Reshaping a helical minibinder against a UPF0250 protein

The target is the UPF0250 protein ENJ64_06070, or possibly one domain of it. Its binding site spans strands, one face of a helix and nearby loops, combining hydrophobic patches with a polar, lysine-rich edge.

Target sequence: MSDDSKKPEPKAGANDTGNGIIDIPDATDSIAPVEEGEVETLFEFPCQFPVKAMGPSCDEMEAAVIGILRRHVDDITEGAVTIKPSKKGNYTAITVMITARSKAQLDAIYMDLSACEHVSIAL

The starting binder, 68 residues long: NEREKKMEKFLKLIKKELEKVKKGKSIESLKKLVDSFRKETYSKDKEKAEEFIEKIADEILEVLDENQ

Computed backbone of the complex, before any changes:
Amino acid sequence: MSDDSKKPEPKAGANDTGNGIIDIPDATDSIAPVEEGEVETLFEFPCQFPVKAMGPSCDEMEAAVIGILRRHVDDITEGAVTIKPSKKGNYTAITVMITARSKAQLDAIYMDLSACEHVSIAL
Amino acid sequence: NEREKKMEKFLKLIKKELEKVKKGKSIESLKKLVDSFRKETYSKDKEKAEEFIEKIADEILEVLDENQ
Repeated sequence: MSDDSKKPEPKAGANDTGNGIIDIPDATDSIAPVEEGEVETLFEFPCQFPVKAMGPSCDEMEAAVIGILRRHVDDITEGAVTIKPSKKGNYTAITVMITARSKAQLDAIYMDLSACEHVSIAL
Repeated sequence: NEREKKMEKFLKLIKKELEKVKKGKSIESLKKLVDSFRKETYSKDKEKAEEFIEKIADEILEVLDENQ
């Protein structure tokens, strides 16, 4: 009556992903296992995440947004950056697609964007 | 379902706050609303949150533009 082997009903076989419901550890993840089973759930890291920032149109705004993101993410390509000016040109929205690797990383990014004088709104 | 209702409520709140900004109110409440809803909705349904945010992003941008 103790917990016997929880021998799962195995679908051993062709399903390469069938060994448990584990997030993708980047294959090079470090020693400690990921704690996703204990942390709440709907976060799936790593994931593609579109960071959006809007501010008055100027070179300083664009540089500040990209600089903030590069401090936290080192794999941003130019194809990941979209810049869209407003119709009158007074404001610009910048979207940067990143591979987000943790909630803490995202929180730090948005903290810096929120503190940036050139950023009016971060989404 | 409850998730759809939450996303629609978020959209309504954002649009209501945008109307206040059009009337000259500070964007501070809009910033906090967007930040709170982003954090809450991404933790529950990231893909739907991205879709909703993409839909309202242009509207926010244009309201900022006109509030100059």

The binder's second helix lies against target Ile121, Leu123 and Tyr110, while its third runs from target Phe49 past Met54 to the Ser86–Asn90 loop. All structures and shifts in binding here are computed predictions, unconfirmed by experiment. Each step makes one change to the template, meaning the best design so far.

1. Q: Binder Tyr42, in the second helix, rests against target Phe49. What happens on changing Tyr42 to Met?

A: The change is predicted to stabilize the complex and enters the template. Met42 contacts target Leu106 instead, and binder Asp65 gains a hydrogen bond to the backbone of target Lys87. A flexible hydrophobic chain may fit here more easily than a rigid ring.

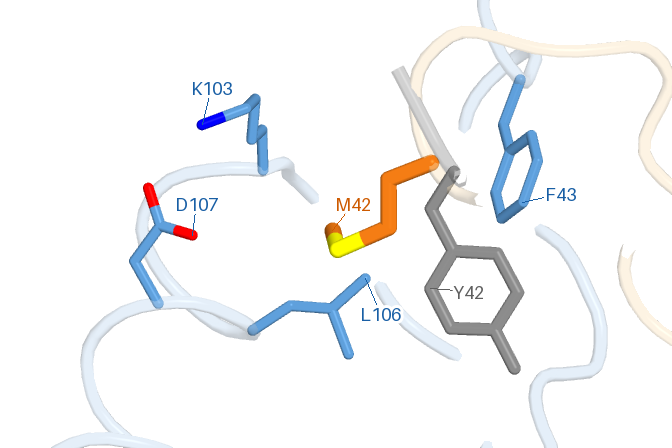
Tyr42 (gray) to Met (orange), overlaid in the new pose, with target Phe43, Lys103, Leu106 and Asp107 (blue). Here and below, any dashes link polar atoms that lie close in one sampled model; the description keeps to bonds found in a majority of the models.

2. Q: Binder Asp65, late in the third helix, hydrogen-bonds to target Ser86, Asn90 and the loop's backbone. What does Asp65 to Glu do?

A: It is predicted to destabilize the complex greatly, so Asp stays. Glu still bonds to target Ser86 and Asn90 but loses the bonds to the Lys87 and Lys88 backbone. Its extra carbon probably puts the carboxylate out of register with the loop.

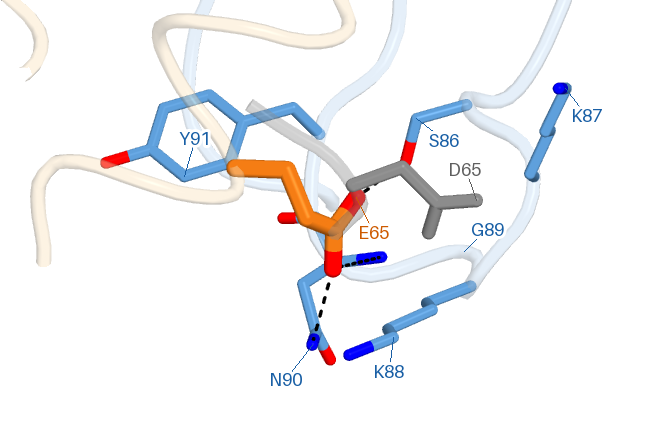
Asp65 to Glu, with target Ser86 through Tyr91.

3. Q: Binder Lys46 opens the third helix, touching target Phe43 and Cys47 and hydrogen-bonding to the Gln48 backbone. How does Lys46 to Ile fare?

A: The prediction is a less stable complex, and the template stands. Ile46 makes no lasting target contact. The shorter, branched chain likely lacks lysine's reach, and it has no polar tip.

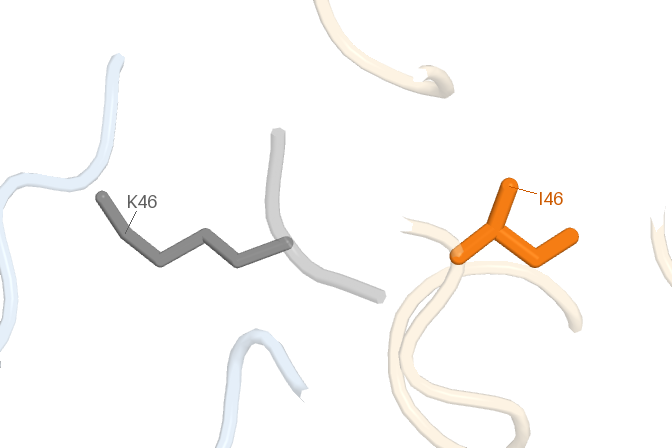
Lys46 to Ile, overlaid in the new pose, with no target residue near enough to draw.

4. Q: What about binder Lys46 to Leu, starting from the same contacts with target Phe43, Cys47 and Gln48?

A: This too is predicted to destabilize the complex and is dropped. Leu46 only grazes target Leu42. With either replacement, binder Met42 picks up target Phe49 and Tyr110, apparently too little to offset losing lysine's packing and hydrogen bond.

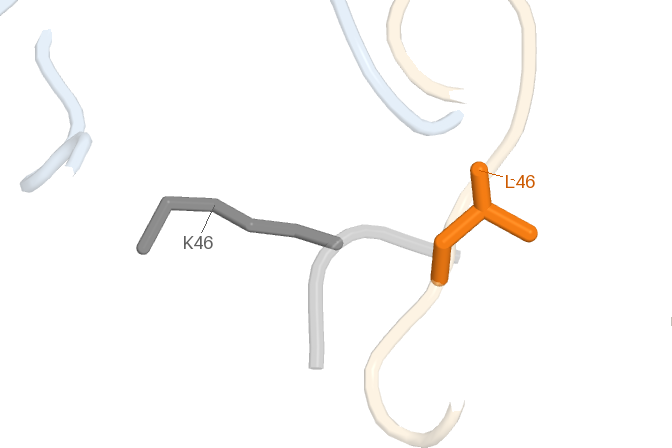
Lys46 to Leu, overlaid in the new pose, with no target residue in drawing range.

5. Q: In the second helix, binder Leu30 sits against target Ile121. What follows from Leu30 to Tyr?

A: A large destabilization is predicted, so Leu remains. The binder shifts its pose, Tyr30 finds no steady partner, and binder Ile27 leaves target Ser120. The bulky ring probably cannot fit where leucine does.

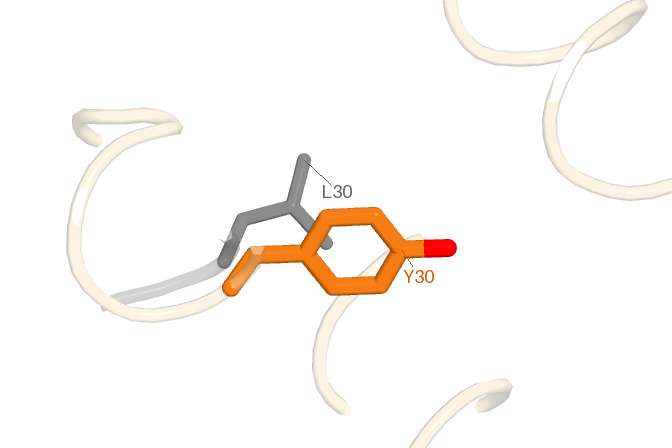
Leu30 to Tyr, overlaid in the new pose, with no target residue close enough to show.

6. Q: One turn along, binder Val34 meets target Leu123. How does the complex respond to Val34 to Lys?

A: It is predicted to become much less stable, and the change is discarded. Lys34 contacts target Ser114 instead, while binder Ile27, Arg38 and Ile60 lose contacts along the target's last strand. A long, charged chain likely disrupts this hydrophobic cluster.

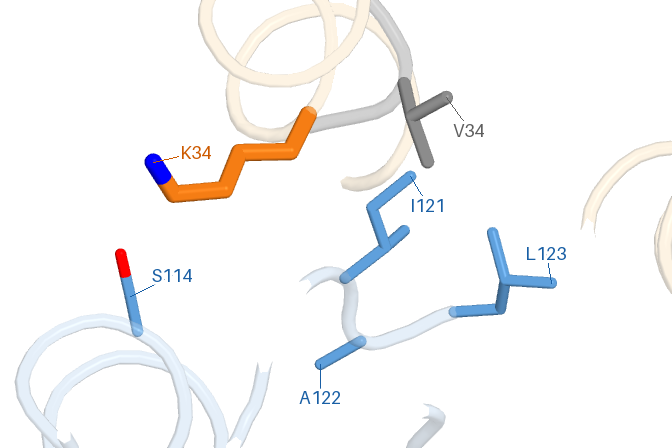
Val34 to Lys, with target Ser114, Ile121, Ala122 and Leu123.

7. Q: Binder Thr41, in the second helix, only brushes target Phe43. What comes of Thr41 to Ile?

A: This change is predicted to destabilize the complex strongly, so Thr is kept. Ile41 has no persistent target contact, and binder Ile27 loses target Ser120. These small differences do not explain so large an effect.

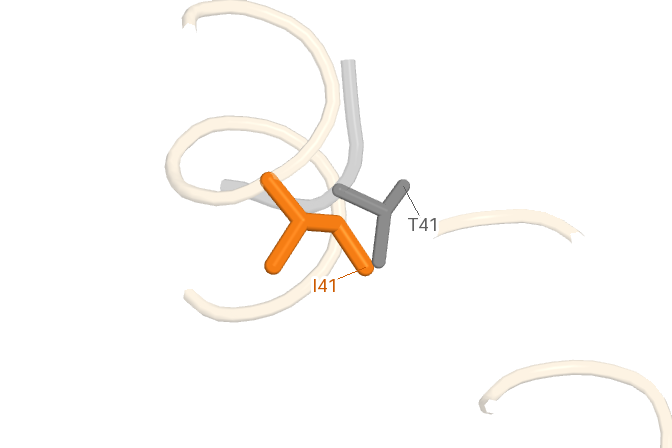
Thr41 to Ile, with no target residue near enough to draw.

8. Q: Midway along the third helix, binder Asp58 forms a salt bridge with target Lys84. What is the effect of Asp58 to Glu?

A: Destabilization is predicted, leaving the template as it is. The salt bridge survives, but binder Leu64 loses touch with target Met54. Accommodating the longer acid may nudge the helix away from its best packing.

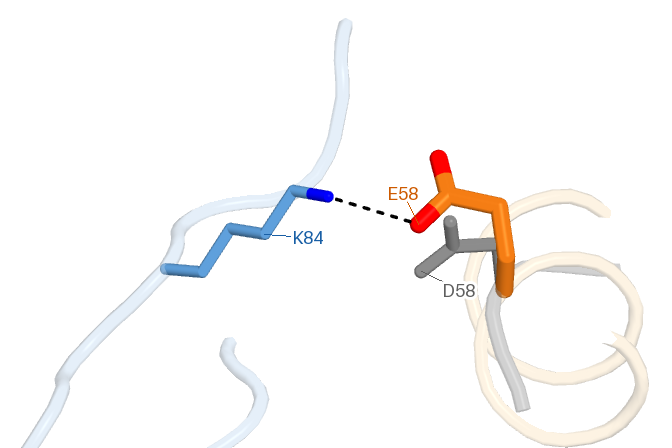
Asp58 to Glu, with target Lys84.

9. Q: Binder Val34 lies against target Leu123. Where does Val34 to Asn lead?

A: The complex is predicted to be greatly destabilized, and Val stays. Asn34 touches target Ile121 and Leu123 and even hydrogen-bonds to the Ala122 backbone. That bond probably fails to repay the cost of removing water from an amide. Together with the lysine result, this suggests a need for a nonpolar residue.

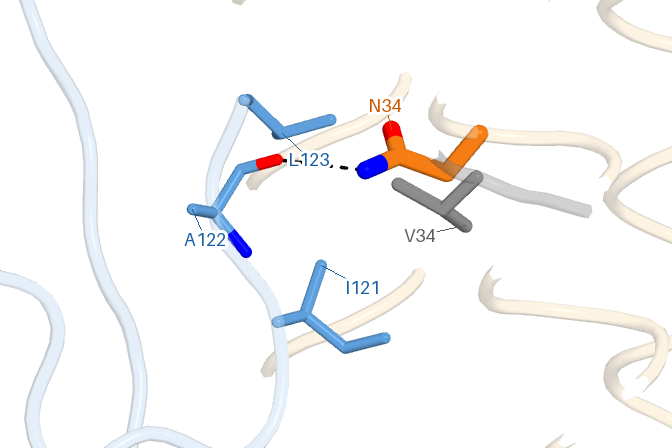
Val34 to Asn, with target Ile121, Ala122 and Leu123.

10. Q: Binder Met42 leans on target Leu106. What does Met42 to Phe bring?

A: Phe is predicted to destabilize the complex and is not adopted. The ring contacts target Phe43, Phe49 and Tyr110, and binder Glu66 gains a salt bridge to target Lys88, but the Leu106 contact goes. As with tyrosine, a rigid ring may fit poorly despite its aromatic neighbors.

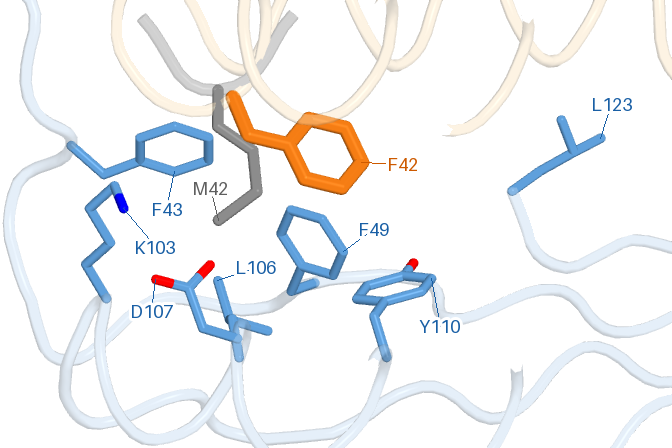
Met42 to Phe, with target residues including Phe43, Phe49, Leu106 and Tyr110.

11. Q: Binder Ser43 ends the second helix, in faint contact with target Thr41 and Leu42. How does Ser43 to Leu turn out?

A: The computed complex is less stable, so Ser remains. Leu43 reaches target Phe43 and Lys103, while binder Lys46 trades target Phe43 for Phe49. A larger side chain here may disturb its neighbors' packing.

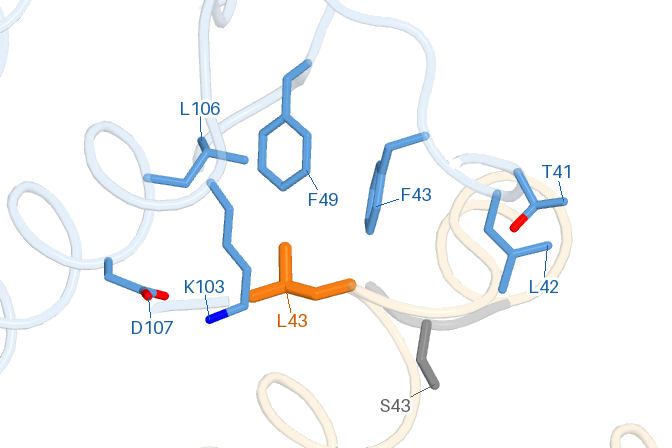
Ser43 to Leu, with target residues including Thr41, Leu42, Phe43 and Lys103.

12. Q: Binder Arg38, in the second helix, lies against target Tyr110 and Leu123. What happens with Arg38 to Lys?

A: The swap is predicted to destabilize the complex severely and is set aside. Lys38 hydrogen-bonds to target Tyr110 and the Leu123 backbone, yet binder Ile27 and Leu30 lose target Ser120 and Ile121. Arginine's length and flat tip may support an arrangement that charge alone cannot.

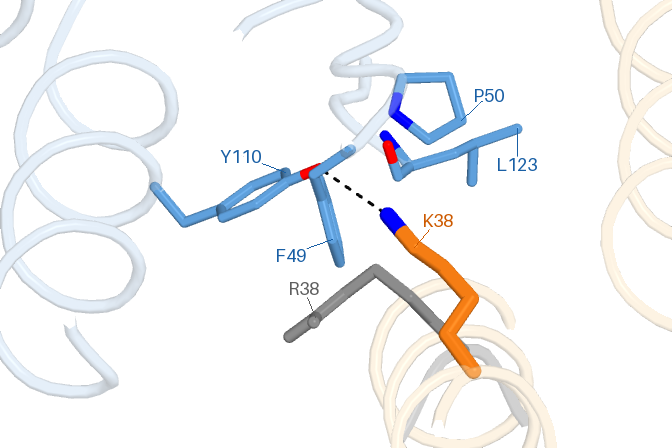
Arg38 to Lys, overlaid in the new pose, with target Phe49, Pro50, Tyr110 and Leu123.

13. Q: Binder Asp45, in the loop between the second and third helices, has no steady target partner. What does Asp45 to Pro do?

A: A more stable complex is predicted, and Pro45 joins the template. It rests on target Leu42, while binder Lys46 gains packing with target Gln48 and binder Ala49 with target Phe43. Proline probably stiffens the turn while offering a nonpolar surface.

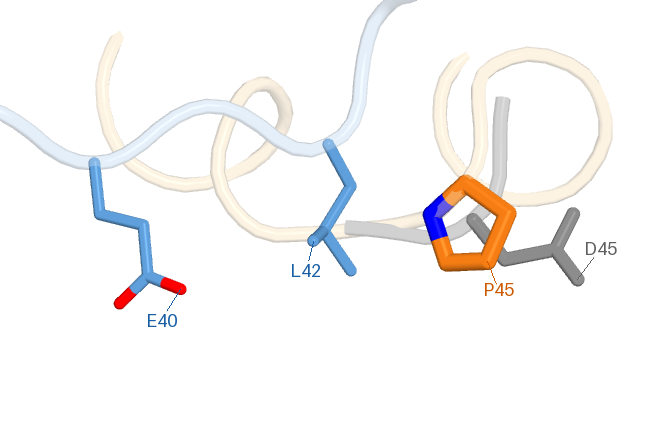
Asp45 to Pro, with target Glu40 and Leu42.

14. Q: Binder Met42 now touches target Thr41, Phe43 and Lys103, and its backbone hydrogen-bonds to target Thr41 and Leu42. How does Met42 to Phe fare in this setting?

A: Here it is predicted to destabilize the complex greatly, so Met stays. Phe42 contacts target Phe43, Phe49 and Leu106, but the backbone bonds disappear. Making room for the ring likely separates the binder from this target loop.

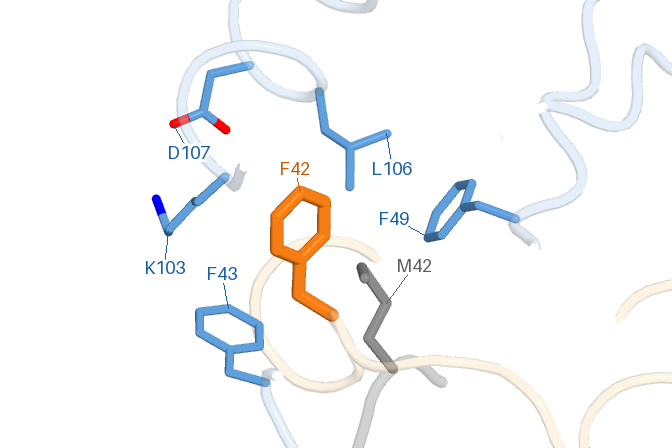
Met42 to Phe, overlaid in the new pose, with target Phe43, Phe49, Lys103, Leu106 and Asp107.

15. Q: Binder Ser43 now skims target Glu40 and Leu42. What results from Ser43 to Glu?

A: Predicted stability falls sharply, and the template is unchanged. Glu43 only grazes target Leu42 and Phe43, while binder Met42 loses its packing with target Thr41 and its backbone bond to Leu42. As with leucine, size may be the trouble, perhaps compounded by repulsion from target Glu40.

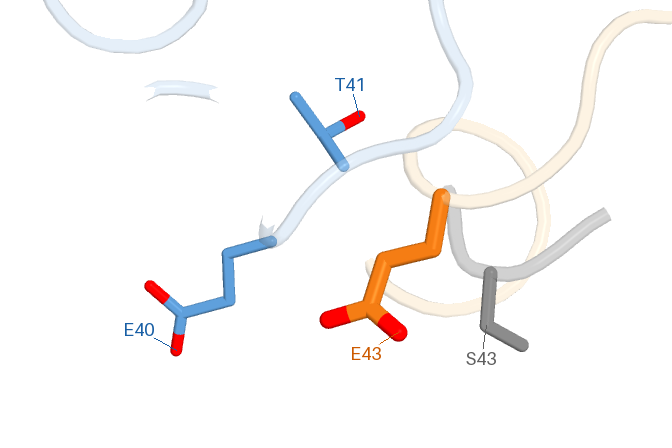
Ser43 to Glu, with target Glu40 and Thr41.

16. Q: Binder Lys44, in the loop beside Pro45, lightly touches target Leu42 and Phe43. What comes of Lys44 to Phe?

A: Phe44 is predicted to stabilize the complex and is carried forward. Its own contacts stay just as faint. Elsewhere, binder Phe10 gains target Ile31, binder Lys39 gains target Val34 and binder Lys46 gains target Phe49, while binder Lys31 loses target Ile121. The benefit may be indirect, since the ring's contacts do not explain it.

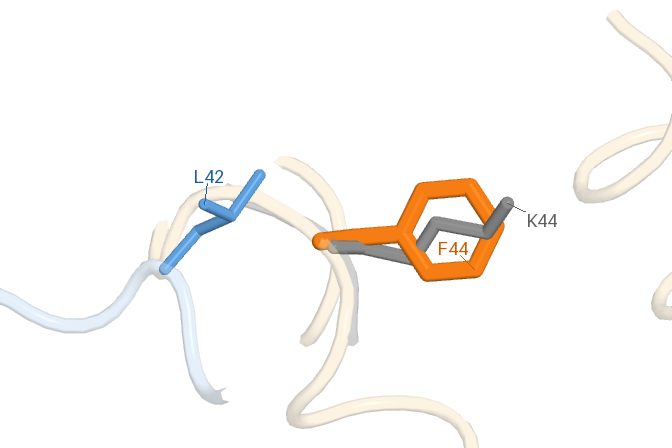
Lys44 to Phe, overlaid in the new pose, with target Leu42.

The best design combines Tyr42 to Met, Asp45 to Pro and Lys44 to Phe. Its complex is predicted to be far more stable than the starting one, and its interface is modelled with confidence.

Final sequence: NEREKKMEKFLKLIKKELEKVKKGKSIESLKKLVDSFRKETMSFPKEKAEEFIEKIADEILEVLDENQ

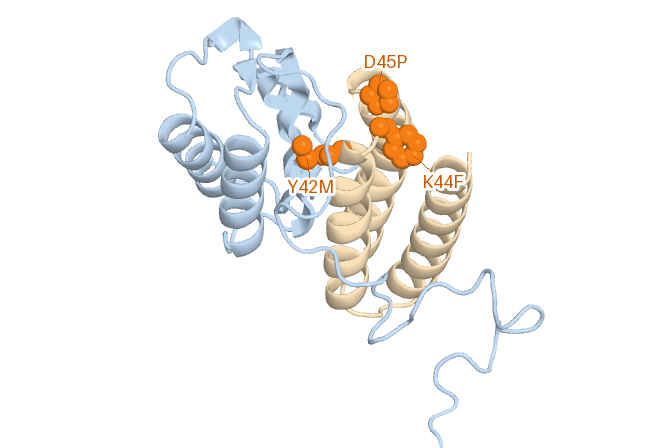
The whole final complex, with the target pale blue, the binder pale orange and the changed side chains as orange spheres.

Against target Ile121 and Leu123, the predictions favor aliphatic residues of matching size, binder Leu30 and Val34, with Arg38 alongside. They also favor polar anchors with the appropriate reach: binder Lys46 at the target's Gln48 backbone, Asp58 at target Lys84, and Asp65 at the target's Ser86–Asn90 loop. Binder Ile60, Leu61 and Leu64 cover target Met54 in the model, though no step tests them.

Near target Leu42 and Phe43, the favored binder turn has flexible Met42, small Ser43, Phe44 and rigid Pro45, with Thr41 retained. The predictions argue against rings at binder positions 30 and 42, polar residues at 34, larger ones at 43 and branched hydrophobic ones at 41 or 46. Even Asp to Glu and Arg to Lys are disfavored where tried, and a new contact often fails to make up for the fit it appears to disturb.